The target was an Aspergillus protein containing a transglycosylase SLT domain, and the sequence used may represent just one domain of it. The site lay across helices and an adjoining loop, and the binder was a nanobody of 113 residues.

Target sequence: MKLSHTAILLFTIFQSSLAIPEKRADDPATIAAIKVMAHRMVKNGESYNCLAAIIDRQSGWDYEAKNPSSGAYGLFQAYPPDRMASAGGDWKTNPETQLEWGLDYIRSRHRTACAAWKTLKETGSW

Starting nanobody: QVQLQESGGGLVQAGGSLRLSCAASGNTSLINATGWYRQAPGKEREFVAAIVSSGRTSYADSVKGRFTISRDNAKNTVYLQMNSLKPEDTAVYYCASGGALYWGQGTQVTVSS

Predicted complex (target, then binder):
Amino acid sequence: MKLSHTAILLFTIFQSSLAIPEKRADDPATIAAIKVMAHRMVKNGESYNCLAAIIDRQSGWDYEAKNPSSGAYGLFQAYPPDRMASAGGDWKTNPETQLEWGLDYIRSRHRTACAAWKTLKETGSW
Amino acid sequence: QVQLQESGGGLVQAGGSLRLSCAASGNTSLINATGWYRQAPGKEREFVAAIVSSGRTSYADSVKGRFTISRDNAKNTVYLQMNSLKPEDTAVYYCASGGALYWGQGTQVTVSS
């Protein structure tokens, strides 16, 4: 492979990158990045799969998802949504802050993600 | 399970400093993040600062550069160092943790001219 072909491809990618629209919370690349972040944030002995199931059911991984009736917001559909500020003031736009909050809530309310997921599956709330 | 107790509030002149403490007891291994909020009479509760277990911090714009949040894990205590205090900082200050399931009872800060 010649360097000039690689440089042309990189330049084309750069031009596309310079025209990149604003990030969207429901963009597949954004969702994939949030899943990687969530996976790295679980500790030994915690279940990523149960955490992921909760997030998928609550928001489909859309960190800006909003229930128009209640105002429940983000990856976990937090209500009231300003509870997430206990993990940072940037909760509206920062999925890492939402993840930090959600892990805190799960540990405090349910002890484990799998207990939280079981409650959600069985009762429809958590 | 987890109890939070704020302390360190009081009356101080404008330009002065106070250090608030949020001491946690009980099952403190369940706590990852702690936030400070404040509420002035007739106003909505507002975010002040937060710290997560990794050490990442967040501040409201109104307090950036004047307030510093920190944590002493050995004491299970989170501190809010408040410098260059203004009358507008007068409020009851609350700490919250456990995804805001746990709240302290609040400590009054009064800043006089």

Residues are numbered sequentially along each chain, without an antibody numbering scheme. All structures and binding outcomes described here were predicted by computation, and none was measured.

One part of the site, target D82 to D90, included a run of small residues and faced the nanobody's framework and its second binding loop, CDR2. The other, a helix from target T97 to R109, presented acidic E100 and D104 to CDR1, and Y105, S108 and R109 to CDR3. Each design was made from the template, the best design up to that point, and replaced it only by ranking higher.

## Design 1: G99→N and A100→L

In CDR3, the backbone of G99 had hydrogen-bonded to target R83 and W101, while A100 rested against target R83. With both enlarged, the design ranked far lower, and no reliable binding arrangement emerged. Crowding was a plausible cause, though either edit could have been responsible.

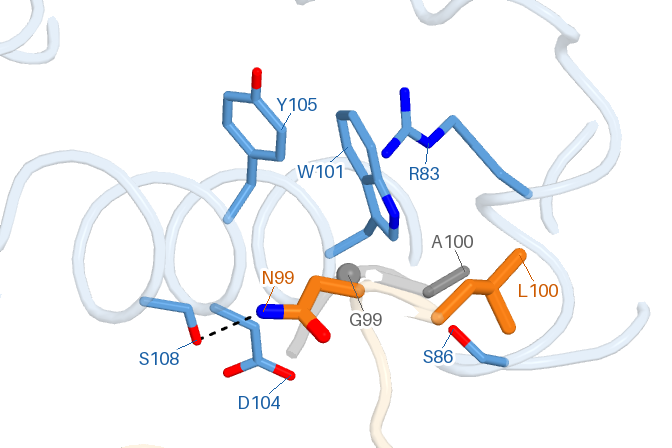
G99→N and A100→L near target R83 and W101, with old side chains in gray, new ones in orange and target residues in blue. Dashes in these pictures mark polar contacts in a single prediction; the text counts only contacts that most of the models share.

## Design 2: V52→Q

V52 in CDR2 had lain against target A87 and E100. Glutamine ranked higher and entered the template. It kept the contact with E100 and added hydrogen bonds to target T97 and the backbone of A87, suggesting that a longer, polar side chain reached partners that valine could not use. Elsewhere, binder N32 exchanged its bond to target E100 for one to K43, and binder G35 gained a backbone bond with target S86.

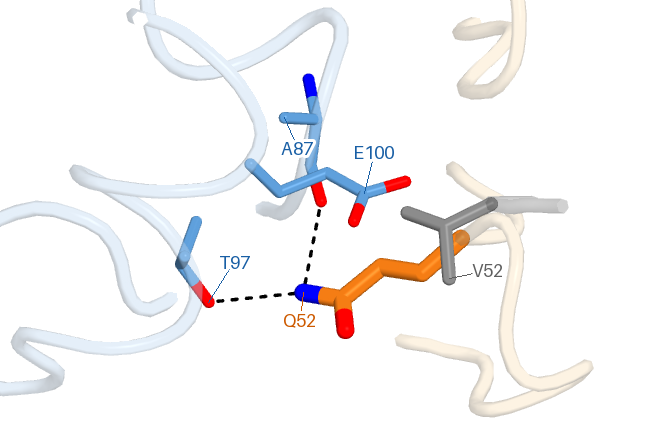
V52→Q with target A87, T97 and E100.

## Design 3: S53→K and G99→Y

S53 in CDR2 had bonded to target E100 through both backbone and hydroxyl, and the backbone of binder G99 to target W101. The pair of edits ranked far lower and left the complex uncertain. Lysine could in principle pair with glutamate, but either of the larger side chains may have prevented a close backbone approach.

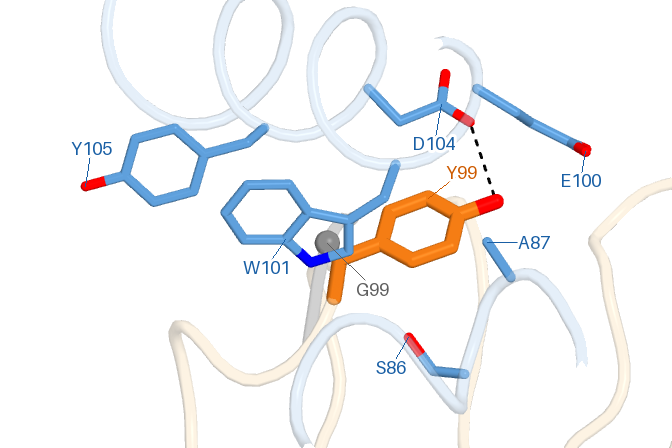
G99→Y with target W101, D104 and Y105.

## Design 4: L101→Y

L101 in CDR3 had packed against target Y105, S108 and R109. The tyrosine design ranked higher and became the template. Its ring met the same partners, and may have offered a broader face to the target's aromatic ring and arginine side chain. The gain came despite lost contacts elsewhere, including the backbone bond between binder G35 and target S86.

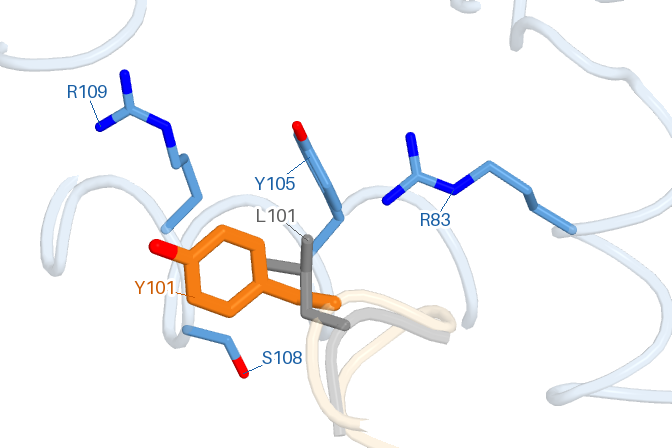
L101→Y beside target Y105, S108 and R109.

## Design 5: Y101→F and Y102→K

Binder Y101 had lain against target Y105, S108 and R109, and its neighbor Y102 against S108. Editing both produced a design that ranked far lower. F101 retained Y105 and R109 but lost S108, K102 found no lasting partner, and the backbone bonds of binder G99 and A100 disappeared. A lysine near the target's arginines may have unsettled CDR3, although the missing hydroxyl at 101 could also have contributed.

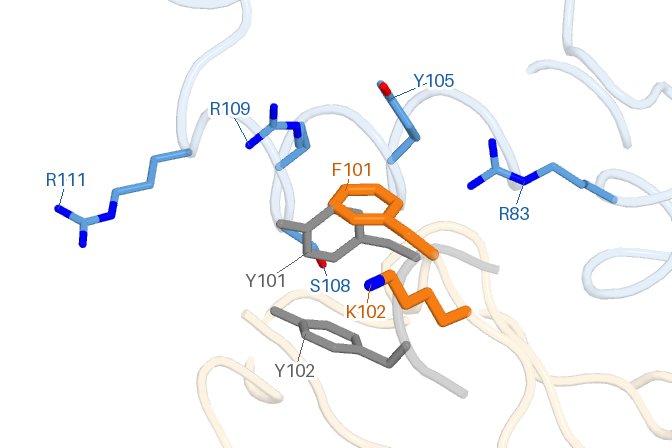
Y101→F and Y102→K with target Y105, S108, R109 and R111.

## Design 6: A50→L

A50 in CDR2 had only grazed target A85, S86 and G88. Leucine ranked far lower, and the nanobody could not be placed with confidence. The alanine's light contact probably reflected a narrow gap, with too little room for a branched side chain.

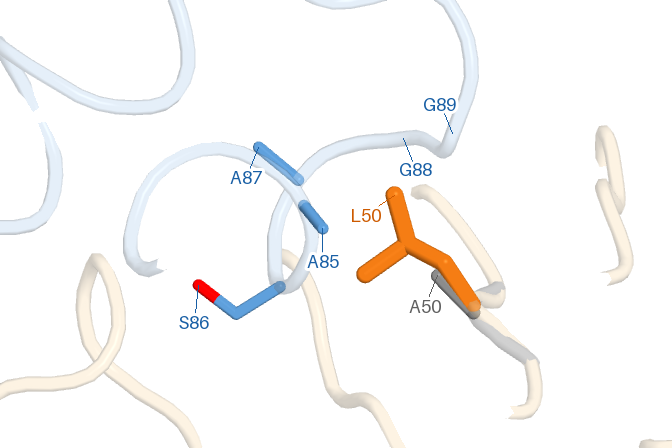
A50→L laid onto the template's pose, near target A85 to G89.

## Design 7: Y101→G

This edit removed the binder ring that had met target Y105, S108 and R109. The design ranked far lower, with no dependable model of the complex. Glycine offers almost no packing surface and makes a loop more flexible, and both effects likely worked against it.

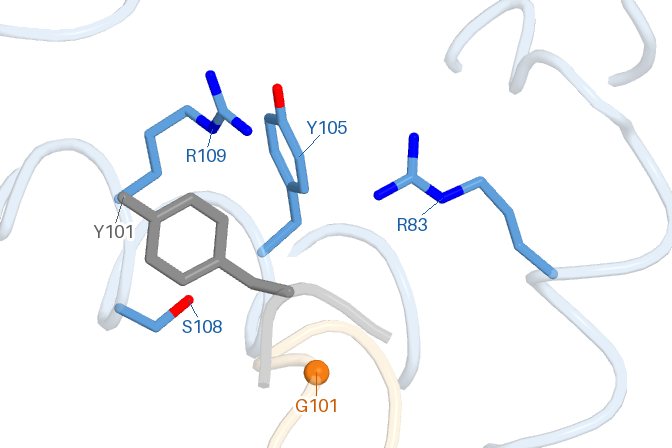
Y101→G with target R83, Y105, S108 and R109.

## Design 8: A33→S and Q52→V

A33 in CDR1 had touched target A87 and E100, while binder Q52 bonded to target T97 and the A87 backbone. Together the edits ranked lower. S33 formed hydrogen bonds to target D104, but V52 merely rested on A87, and binder N32 and S53 lost their bonds to the acidic helix. Valine's poorer showing against glutamine in design 2 made the reversal a likely contributor, leaving the serine's own effect unknown.

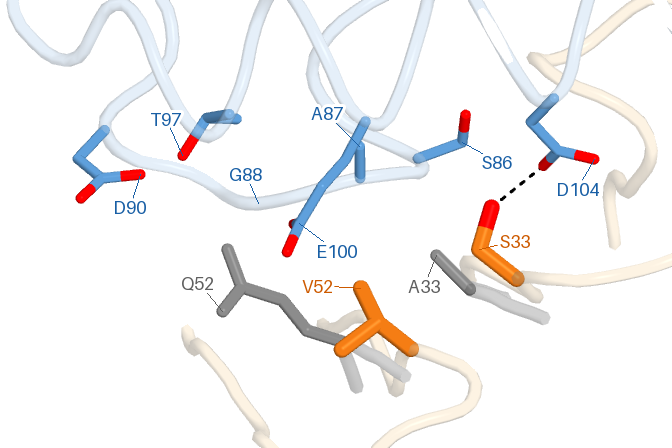
A33→S and Q52→V with target A87, T97, E100 and D104.

## Design 9: L30→D and G99→W

L30 in CDR1 had leaned on target R107, and binder G99 had made its backbone bond to target W101. This design ranked far lower and yielded no trustworthy pose. Tryptophan may have been too large to sit against the helix, but the loss of leucine's packing could not be ruled out.

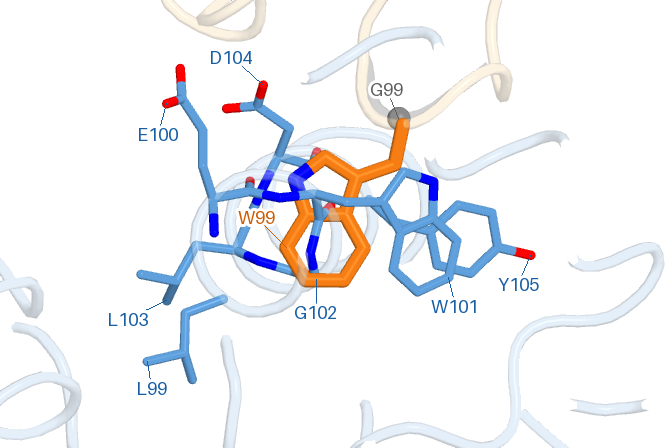
G99→W laid onto the template's pose, near target W101, D104 and Y105.

## Design 10: Y102→F

Binder Y102, which had rested on target S108, lost its hydroxyl in this edit. The design ranked about level with the template, so tyrosine stayed. Phenylalanine made the same contact, implying that the ring mattered more than the hydroxyl.

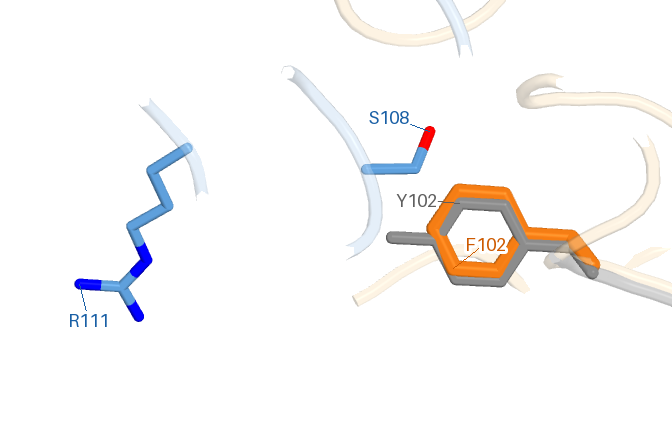
Y102→F with target S108 and R111.

## Design 11: Y102→Q

The same binder ring against target S108 was next exchanged for a flexible amide. Glutamine ranked far lower. It held no stable contact, binder G99 lost its bond to target W101, and binder A100 lost its hold on target R83 and S86. The same losses had appeared in design 5, suggesting that an aromatic residue at 102 helped to seat the rest of CDR3.

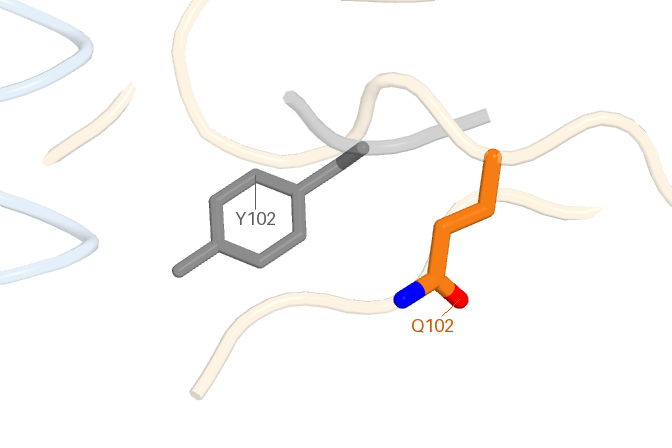
Y102→Q, with the old binder laid onto the new pose.

## Design 12: S58→V and G98→E

S58 in CDR2 had hydrogen-bonded to the backbone of target G89, and G98 in CDR3 had brushed target D104, Y105 and S108. The result ranked far lower, without a credible binding arrangement. Valine lacked the bonding hydroxyl, while glutamate would have brought bulk and negative charge near D104. Either could have explained the fall.

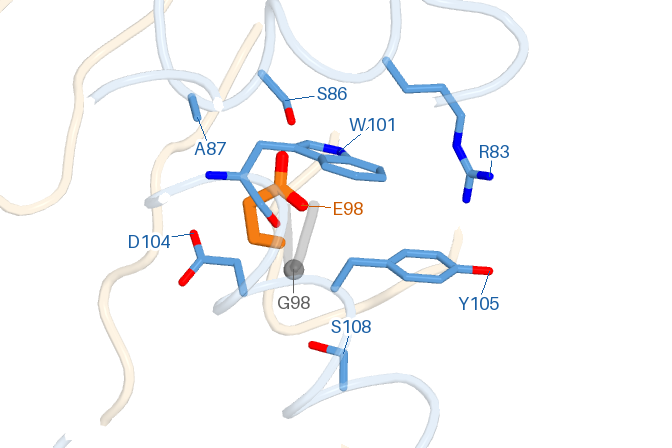
G98→E laid onto the template's pose, near target D104, Y105 and S108.

## Design 13: S53→I

Binder S53 had engaged target E100 through its backbone and side chain. With isoleucine there, the design ranked far lower. I53 made no persistent contact, and the interface shifted: CDR1 lost contacts with target A87, D104 and R107, while CDR2 gained others along target S86 to G88. A bulky hydrocarbon cannot hydrogen-bond to a carboxylate, so the edit probably removed an anchor on the helix.

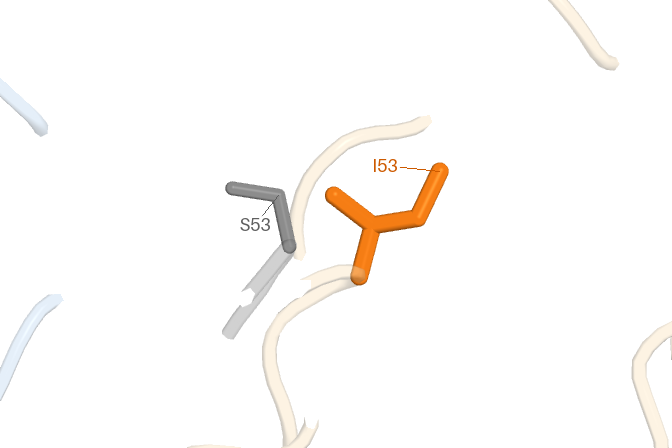
S53→I, with the old binder superimposed on the new pose.

## Design 14: G98→H

Binder G98, in faint contact with target D104, Y105 and S108, was now edited alone. Histidine ranked far lower, and the nanobody's position was unresolved. As may have happened in design 12, a side chain here could have crowded the helix or disturbed a backbone shape that favored glycine.

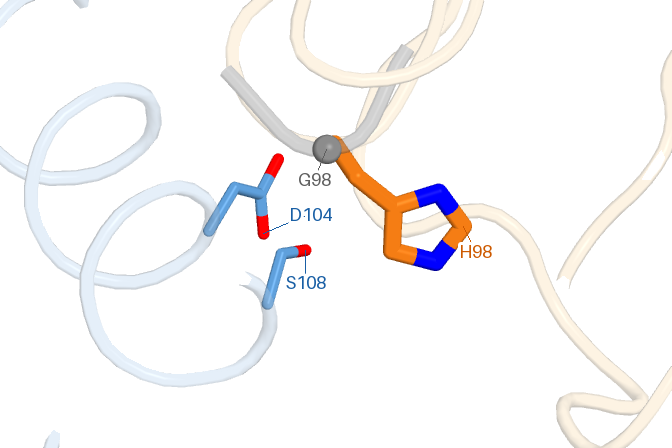
G98→H with target D104 and S108.

## Design 15: N32→S and S58→T

N32 in CDR1 had bonded to target D104, and binder S58 to the backbone of target G89. This design ranked higher, and both edits passed into the template. S32 hydrogen-bonded to target E100 and D104 and added a backbone bond to D104, while T58 preserved the bond to G89. Binder G35 also regained its link to target S86. The shorter serine may have let CDR1 settle closer to the acidic helix, but neither edit was tested alone.

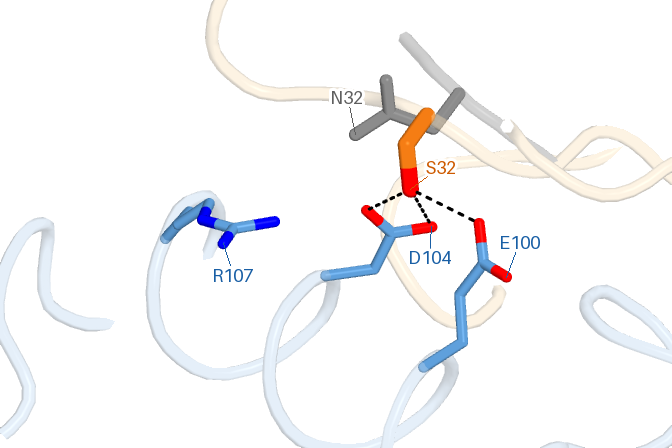
N32→S with target E100, D104 and R107.

## Design 16: S29→G

S29 in CDR1 had made only glancing contact with target K43. The ranking was essentially unchanged, and the template kept serine. Glycine skimmed K43 in the same way, as would be expected of a peripheral position.

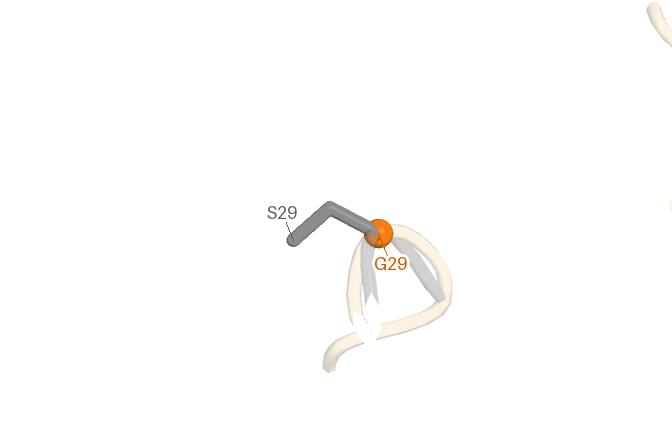
S29→G in the binder.

## Design 17: T58→G

Binder T58 had hydrogen-bonded to the backbone of target G89. Without its side chain, the design ranked lower. Glycine had no sustained contact with the target, which pointed to the hydroxyl shared by serine and threonine as the useful feature.

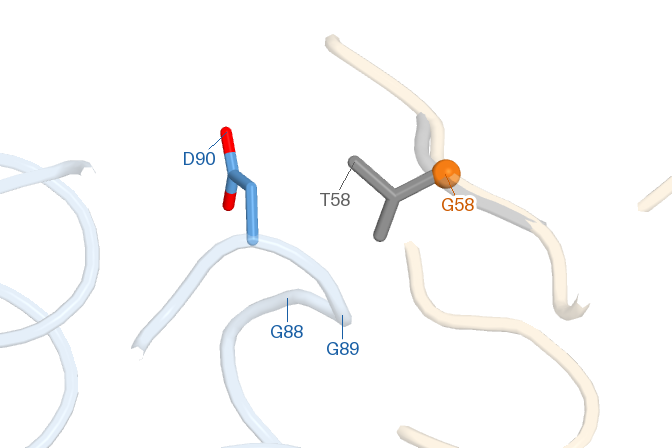
T58→G beside target G88, G89 and D90.

## Design 18: A50→H

Binder A50 had sat lightly against target A85 to G88. The histidine design ranked far lower. Its ring did pack against target A87 and G88 and bond to the A87 backbone, and binder R56 gained a bond to target T97. However, binder Q52 lost its own bond to T97, and binder G35 its link to target S86. The larger residue apparently made its contacts at the expense of the surrounding fit.

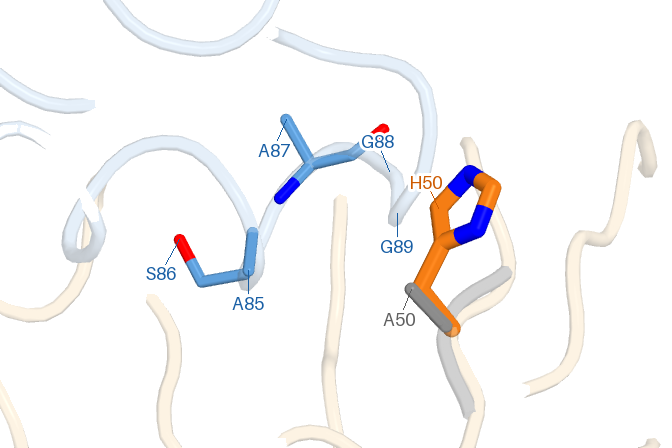
A50→H with target A85 to G89.

## Design 19: A33→Y and G99→R

Binder A33 had touched target A87 and E100 and bonded through its backbone to D104, while the backbone of binder G99 bonded to target W101. Enlarging both gave a design that ranked far lower and had no convincing pose. Either side chain could have held these backbones away from the helix.

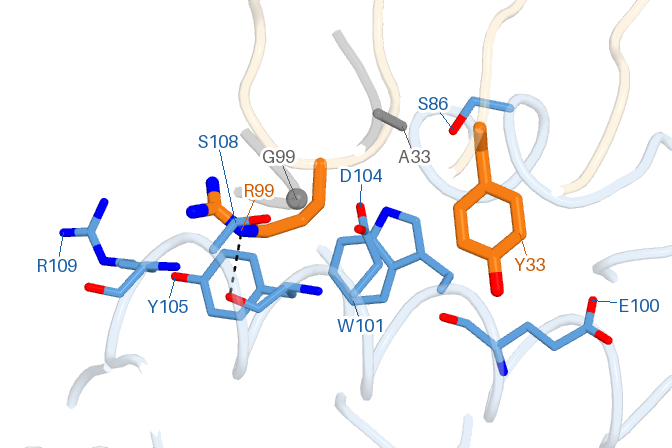
G99→R and A33→Y with target E100, W101, D104 and Y105.

## What the target favored

Design 15 was the best overall. It carried N32→S, V52→Q, S58→T and L101→Y, ranked far higher than the starting nanobody, and had a confidently predicted interface.

Final nanobody: QVQLQESGGGLVQAGGSLRLSCAASGNTSLISATGWYRQAPGKEREFVAAIQSSGRTTYADSVKGRFTISRDNAKNTVYLQMNSLKPEDTAVYYCASGGAYYWGQGTQVTVSS

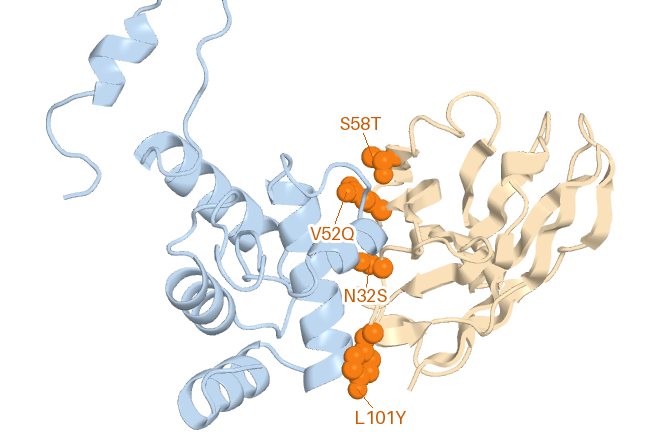
The whole final complex, with the target in pale blue, the binder in pale orange and side chains that differ from the start as orange spheres.

The predictions favored neutral hydrogen-bonding side chains opposite the target's acids and exposed backbone. Serines at binder positions 32 and 53 met target E100, with S32 also reaching D104. Glutamine at 52 spanned target A87 and T97, and a hydroxyl at 58 reached target G89. In CDR3, the preference was for rings: tyrosine at 101 against target Y105, S108 and R109, and tyrosine or phenylalanine at 102. Framework Y37 and F47 lay against the stretch around target A85, but were never varied.

The predictions also favored small residues where the chains came close, namely alanine at binder position 50 and glycine at 98. The same probably held for binder A33 and G99, although these were only ever edited alongside another position. The changes to avoid were added bulk at these close approaches, loss of either CDR3 ring, and removal of the polar groups at binder positions 52, 53 and 58.